The target was a DUF2007 domain-containing protein from Alphaproteobacteria, possibly a single domain of it: MIEVHRTNDPVEMSFVQAVLKEAGIKTFVTDDQTSSLYGGSLKQLRPRLMVADDDAEEAKRLLKEAFAEIAKSEGA

The starting binder was a nanobody (VHH) of 126 residues: QVQLVESGGGLVQAGGSLRLSCAASGRTSDLFAMGWYRQAPGKQRELVAAIVDDGYTRYGDFVKGRFTISRGNAKNTVYLQMNSLSVEDTAVYYCAALVISSSSSPRRRIRVEIYWGQGTQVTVSS

Backbone model:
């Protein structure tokens, strides 16, 4: 399993999962469970988006392209 | 193609409330998210609120708990409840929809597009 994205923003996590799902790439999300003891203010505890090793390069390319398309659309 | 129609804008006294509505139509099967942006004269367009198809929400920092985005029974409609309005909230409010789809090109490509409504004016008077 290879990490291809990491974020503490659940909207961004849902977006990147949706991009890879549209491409047929299975994803797995992991998180750090230690932050719950202090009410979740630890910013460095960021969920990780994981894919199979064979999917990693395609997943990284697709995510880069997806963020570039959002930037173009918001600039419009 | 997705078409967005906003409603609910208008003139309101400071401290008051408004509820904005947005309905999406057309090819809505690939909708990932809907939301609201605003733009005041001479300022950049800024995110107000977004809701994704799995229910997560995001708000601009200036909202500070005053606004709530919600979805209607069909996921093609969103609402923005705006409370405790002040003159700084005066702007044109735009509905936005984000679509994720596959390209019909000769190779696999992912398309990410944002569709915009025409905007509805919100004016807050003191």
């Amino acid at each position: 399993m290879i990490e291809v994205h990491r974020t503490n923003d659940p909207v961004e996590m849902s977006f990147v999962q949706a991009v890879l799902k549209e491409a047929g790439i299975k994803t797995f999300v992991t998180d750090d469970q230690t932050s719950s003891l202090y009410g979740g203010s630890l910013k460095q505890l960021r969920p990780r988006l994981m894919v199979a090793d064979d999917d990693a390069e395609e997943a990284k390319r697709l995510l880069k392209e997806a963020f570039a398309e959002i930037a173009k659309s918001e600039g419009a | 193609q997705v078409q967005l129609v906003e409603s609910g804008g208008g003139l309101v006294q400071a401290g008051g409330s408004l509820r904005l509505s947005c309905a999406a139509s057309g090819r809505t099967s690939d909708l990932f998210a809907m939301g609201w942006y605003r733009q005041a004269p001479g300022k950049q367009r800024e995110l107000v609120a977004a809701i994704v198809d799995d229910g997560y929400t995001r708000y601009g920092d200036f909202v500070k708990g005053r606004f709530t985005i919600s979805r209607g029974n069909a996921k093609n409609t969103v609402y923005l409840q705006m409370n405790s309005l002040s003159v700084e909230d005066t702007a044109v409010y735009y509905c936005a929809a984000l679509v994720i789809s596959s390209s019909s090109s000769p190779r696999r490509r992912i398309r990410v597009e944002i569709y915009w409504g025409q905007g509805t004016q919100v004016t807050v008077s003191s």

The site was mostly helical and drew on two stretches of the target, roughly Asp9 to Ala23 and Glu58 to Glu74. It mixed hydrophobic residues, including Val11, Phe15, Val19, Leu62 and Ile70, with several acidic ones. The nanobody's CDR2 loop met the target around Asp9 and Val11, CDR1 lay over Ser14, Phe15 and Ala18, and CDR3 spanned both stretches. Residues are numbered sequentially along each chain, not by an antibody scheme.

All structures and binding effects described here were predicted by a model, not measured at the bench. Each design was built on the running best, initially the starting binder, and compared with it.

The first design carried I110T in CDR3, where Ile110 had rested against the target's Val19, Glu22, Ala23 and Leu62. The binder was predicted to attach about as firmly as before, so the mutation was not kept. Thr110 still touched Val19 and Glu22 and hydrogen-bonded to the Val19 backbone, but lost Ala23 and Leu62. The new bond may have offset the lost hydrophobic contact.

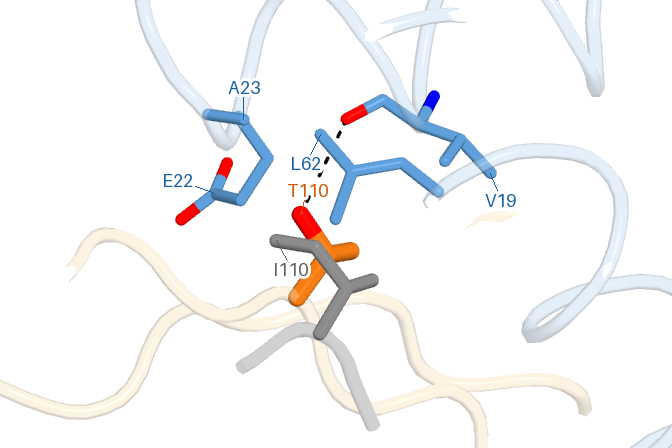
I110T is shown with the old side chain in gray, the new one in orange and target residues Val19, Glu22, Ala23 and Leu62 in blue. In every panel, a dashed line is a polar contact in that particular model; the text counts only contacts that most of the models share.

I100V shortened a CDR3 side chain that lay against the target's Phe15, Ala18, Val19 and Glu22. The modelled complex was less stable, and Ile100 stayed. Val100 kept the other contacts but no longer reached Ala18. Valine is one carbon smaller than isoleucine, so it probably left part of this hydrophobic patch unfilled.

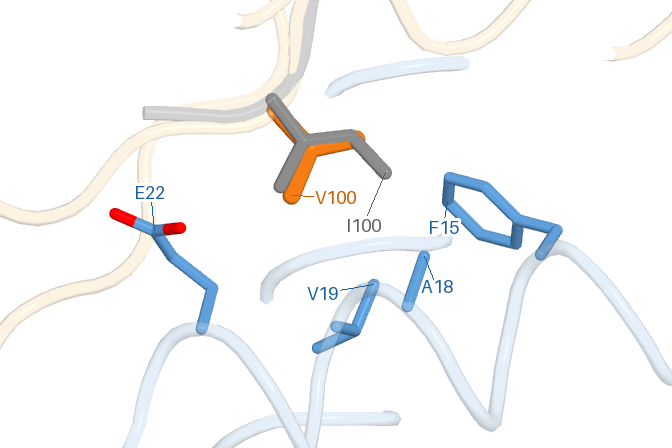
I100V is shown with target residues Phe15, Ala18, Val19 and Glu22.

R108Y replaced a CDR3 arginine that only grazed the target's Glu58 and Arg61. In the prediction, this left the binder about as sticky toward the target as before, and the running best was unchanged. Tyr108 made no lasting contact, which suggests that an aromatic ring had little to offer at this edge of the site.

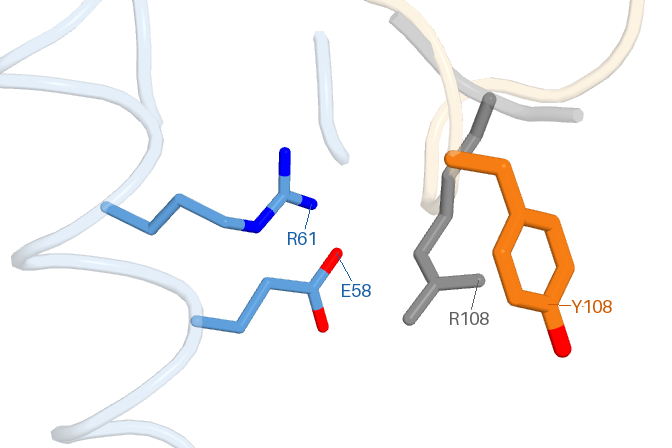
R108Y is shown near target residues Glu58 and Arg61.

I100W put the largest side chain where the binder's Ile100 had met the target's Phe15, Ala18, Val19 and Glu22. Carrying it, the binder was expected to attach far less firmly, and the design was dropped. The model could not place the nanobody with confidence, so no new contacts could be read. Tryptophan was probably too bulky for a space that valine had underfilled.

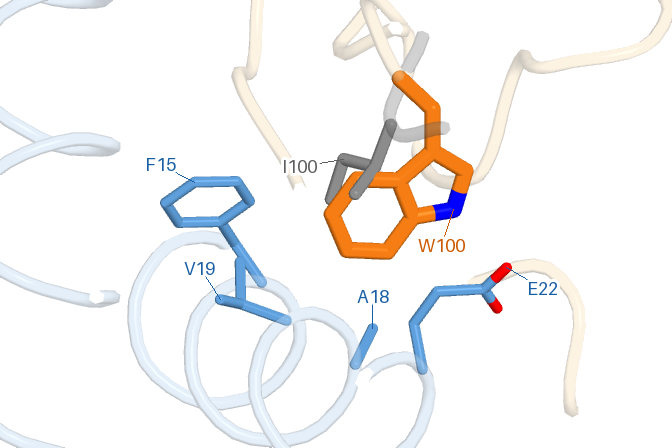
I100W is shown with target residues Phe15, Ala18, Val19 and Glu22.

R108S put a small polar residue in place of the binder's Arg108, with its glancing contacts to the target's Glu58 and Arg61. The complex was computed to be more stable, and this design became the running best. Ser108 had no steady partner on the target, so contacts did not explain the gain. Since tyrosine had made little difference, a smaller residue may have suited the loop's shape.

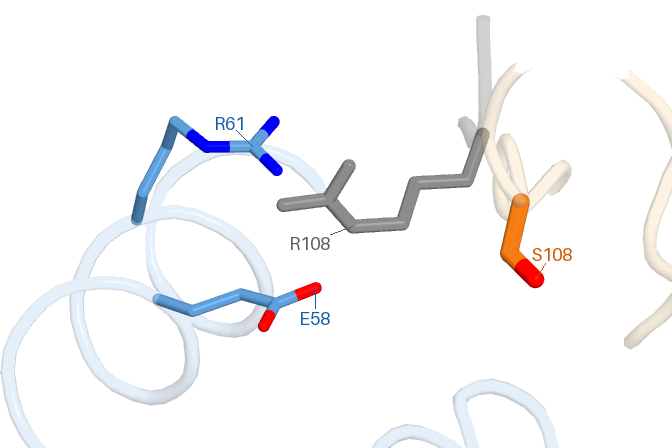
R108S is shown near target residues Glu58 and Arg61.

The next design paired L98R and I114S in CDR3. Leu98 had touched the target's Phe15 and Ile70, and Ile114 its Ile70 and Ser73. Together the mutations made the binder less sticky in the model, and neither was kept. Arg98 held on to Ile70 but lost Phe15, while Ser114 hydrogen-bonded to Ser73 and lost Ile70. Polar side chains likely covered this hydrophobic surface less well, though the cost could not be divided between them.

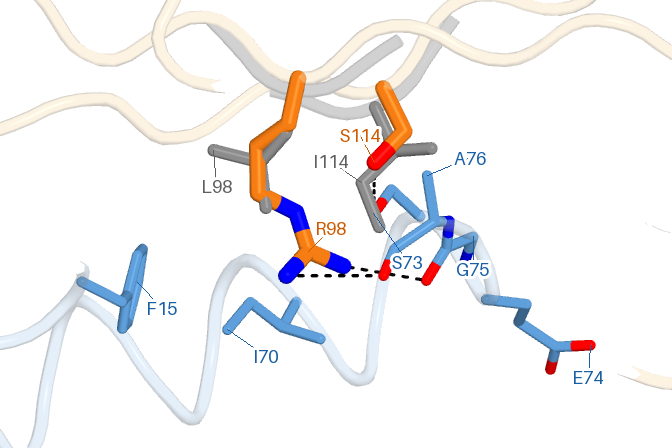
L98R and I114S are shown with target residues including Phe15, Ile70 and Ser73.

R109P changed a CDR3 arginine that had no persistent contact with the target at this stage. The binder was predicted to hold on with about equal firmness, so Arg109 remained. Pro109 touched the target's Leu62, and the binder's Arg107 gained a backbone hydrogen bond to the target's Arg61. However, the binder's Ser102 and Ile110 lost their packing against Glu22 and Leu62, respectively, so gains and losses may have cancelled.

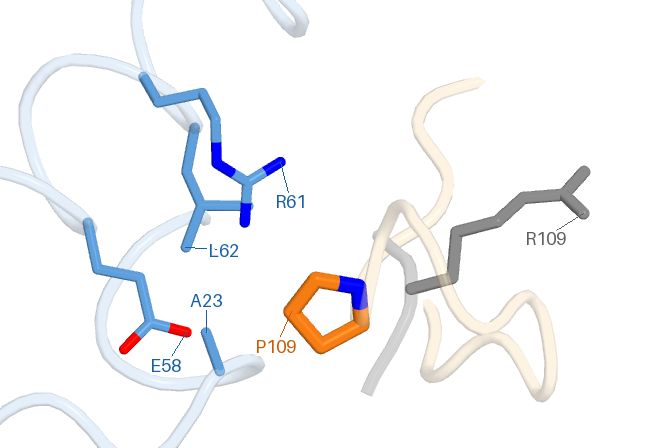
R109P is shown with target residues Ala23, Glu58, Arg61 and Leu62.

I110V trimmed the binder's Ile110, which in the running best touched the target's Glu22, Ala23 and Leu62. The predicted complex was more stable, and the mutation joined R108S in the running best. Val110 touched the same residues, so the contacts alone gave no reason. A compact, nonpolar side chain may have fitted best, since the similarly sized but polar threonine had brought no gain.

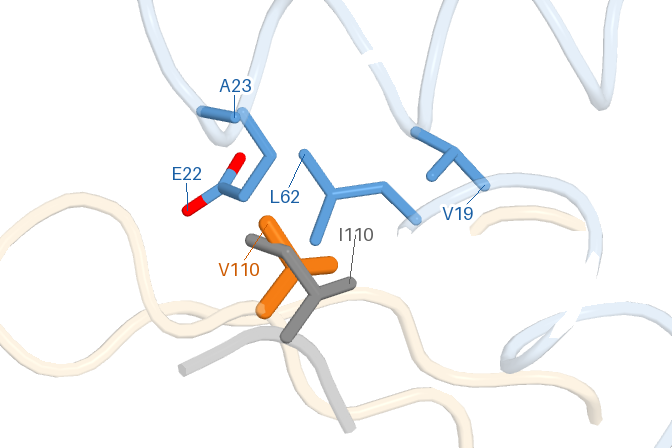
I110V is shown with target residues Val19, Glu22, Ala23 and Leu62.

R58V in CDR2 came together with S102H in CDR3. Arg58 had formed a salt bridge with the target's Asp9 and leaned on Val11, while Ser102 had sat against the target's Glu22, hydrogen-bonding through both backbone and side chain. The pair rendered the modelled binder far less sticky and was discarded. Val58 merely brushed Val11, and His102 kept the packing and backbone bond but not the side-chain bond. The binder's Asp54 also lost its hydrogen bond to the target's Ser14. The missing salt bridge was a plausible cause, although this design did not isolate it.

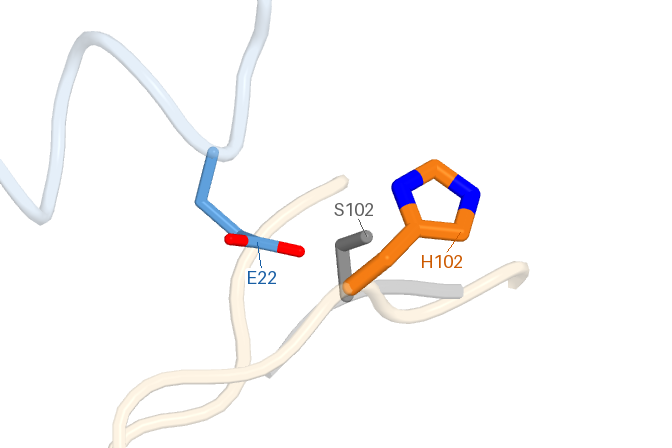
S102H is shown beside target residue Glu22.

L98P and S108G both fell in CDR3, where Leu98 lay against the target's Phe15 and Ser108 now skimmed its Ala23 and Leu62. With both, the binder was expected to attach far less firmly, and the running best stood. Neither new residue kept a steady contact. Proline restricts the backbone and glycine loosens it, so an altered loop shape may have added to the loss of hydrophobic contact.

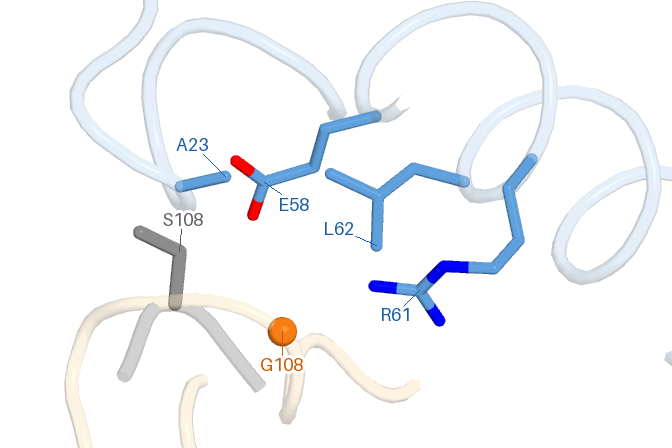
S108G is shown with target residues Ala23, Glu58, Arg61 and Leu62.

V52L lengthened a CDR2 side chain that sat against the target's Val11. The computed complex was far less stable, so Val52 was retained. Leu52 still touched Val11, leaving the drop unexplained by the contacts. Leucine is longer and branches farther from the backbone, so it may have crowded a closely fitted spot.

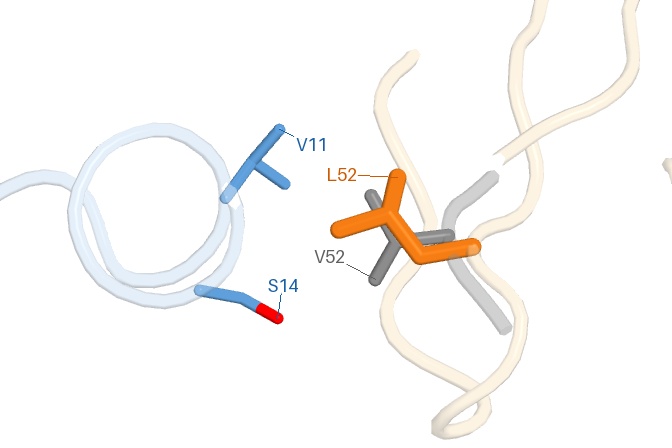
V52L is shown with target residues Val11 and Ser14.

Another design combined F32H in CDR1 with S104P in CDR3. Phe32 had covered the target's Ser14, Phe15 and Ala18, whereas Ser104 had no regular partner. The binder came out stickier in the prediction, and both mutations entered the running best. His32 covered the same residues, and Pro104 made no steady contact. Elsewhere, the binder's Val52 reached Ser14, and its Ser108 and Trp116 hydrogen-bonded to the target's Glu65 and Ser73, respectively. A more polar ring may have suited Ser14, or proline may have steadied the loop, but neither was tested alone.

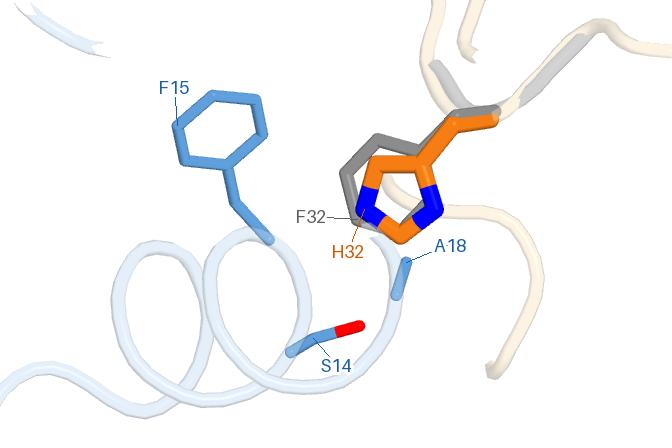
F32H is shown with target residues Ser14, Phe15 and Ala18.

Y56D in CDR2 was paired with L98Y in CDR3. Tyr56 had rested on the target's Pro10, and Leu98 on its Phe15 and Ile70. The binder was predicted to attach far less firmly, and both mutations were set aside. Asp56 made no lasting contact, while Tyr98 touched Val11 and Phe15 but not Ile70. The binder's Ala50, Arg58 and Val110 picked up contacts, yet its Val52 lost Val11 and its framework Tyr37 lost both packing and a hydrogen bond with the target's Glu74. Either mutation may have shifted the binder into a poorer fit.

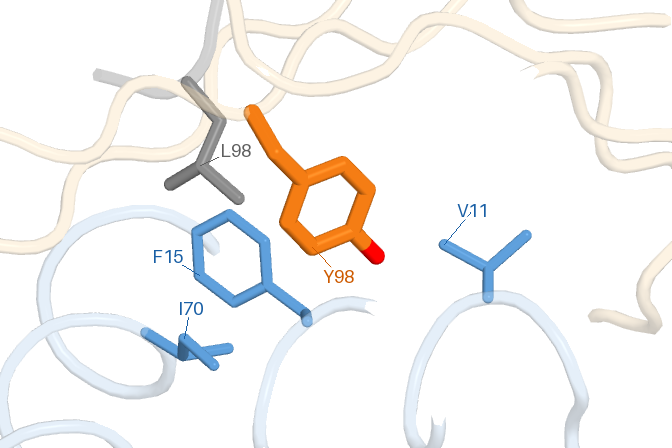
L98Y is shown with target residues Val11, Phe15 and Ile70.

R58F, made alone, replaced the binder arginine that paired with the target's Asp9 and lay along Val11. The modelled complex was far less stable, and Arg58 stayed. No reliable binding arrangement emerged, so the new contacts were unknown. Phenylalanine, like valine earlier, could offer hydrophobic surface but no positive charge, which supports the inference that the salt bridge mattered.

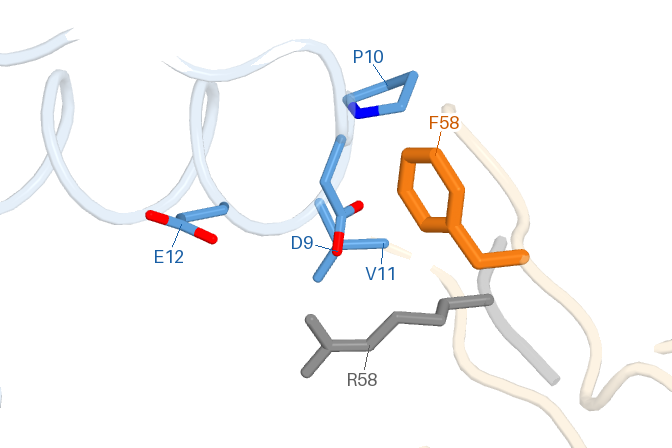
R58F is shown with target residues Asp9, Pro10, Val11 and Glu12.

V110Y placed an aromatic ring where the binder's Val110 had met the target's Glu22, Ala23 and Leu62. This made the binder far less sticky in the model, and it was not carried forward. Tyr110 touched the target's Val19, Leu62 and Ala66 and hydrogen-bonded to the backbone of Leu62 and Ala66. The binder's His32 gained a hydrogen bond, but its Ser102 and Ser108 lost side-chain bonds and its Leu98 parted from the target's Ile70. The ring probably displaced CDR3, costing more than the new bonds returned.

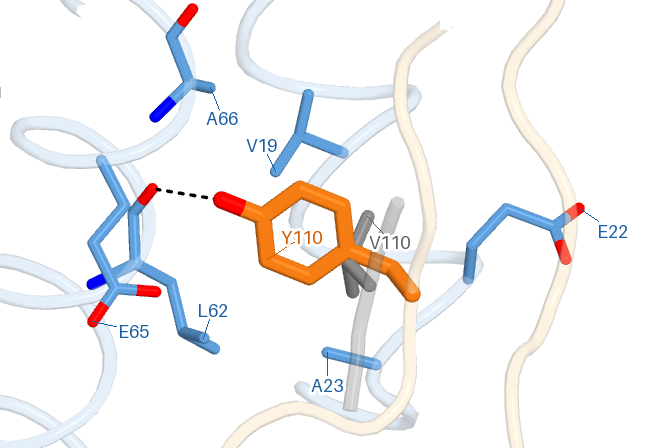
V110Y is shown with target residues Val19, Glu22, Ala23, Leu62, Glu65 and Ala66.

D54E in CDR2 came with I114M in CDR3. Asp54 had hydrogen-bonded to the target's Ser14, and Ile114 had touched its Ile70 and Ser73. The binder was predicted to attach more firmly, making this the running best. Glu54 and Met114 kept those same contacts, and the binder's His32 gained a hydrogen bond to Ser14. Longer, more flexible side chains may have eased the fit, though the credit could not be assigned to either one.

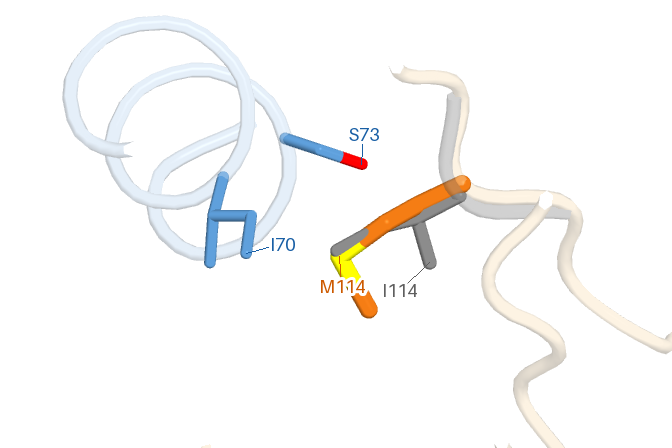
I114M is shown with target residues Ile70 and Ser73.

That design was the best overall, carrying F32H, D54E, S104P, R108S, I110V and I114M. It was predicted to bind far better than the start, with a confidently modelled interface.

Its sequence was: QVQLVESGGGLVQAGGSLRLSCAASGRTSDLHAMGWYRQAPGKQRELVAAIVDEGYTRYGDFVKGRFTISRGNAKNTVYLQMNSLSVEDTAVYYCAALVISSSPSPRSRVRVEMYWGQGTQVTVSS

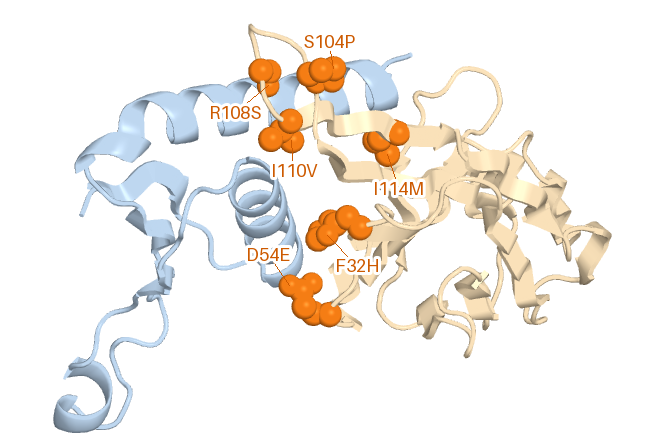
The whole final complex is shown with the target in pale blue, the binder in pale orange and the side chains that differ from the start as orange spheres.

Against this target, the predictions favored closely sized hydrophobic side chains in CDR3: leucine at 98 over the target's Phe15 and Ile70, isoleucine at 100 over Phe15, Ala18 and Val19, and valine at 110 beside Ala23 and Leu62. In CDR2 they favored arginine at 58 for the target's Asp9 and valine at 52 for its Val11.

Support was less direct for residues changed only in pairs. The best binder placed His32 and Glu54 at the target's Ser14, Tyr56 on Pro10, Ser102 at Glu22 and Met114 against Ile70 and Ser73, with Pro104 off the interface. Serine at binder position 108 was favored on its own, even without a consistent contact.

The predictions argued against bulky rings at binder positions 100 and 110, shortening Ile100, lengthening Val52 and removing the charge at 58, and every design that replaced Leu98 also fared worse. They favored preserving a snug hydrophobic fit and the salt bridge over adding hydrogen bonds that disturbed the surrounding contacts.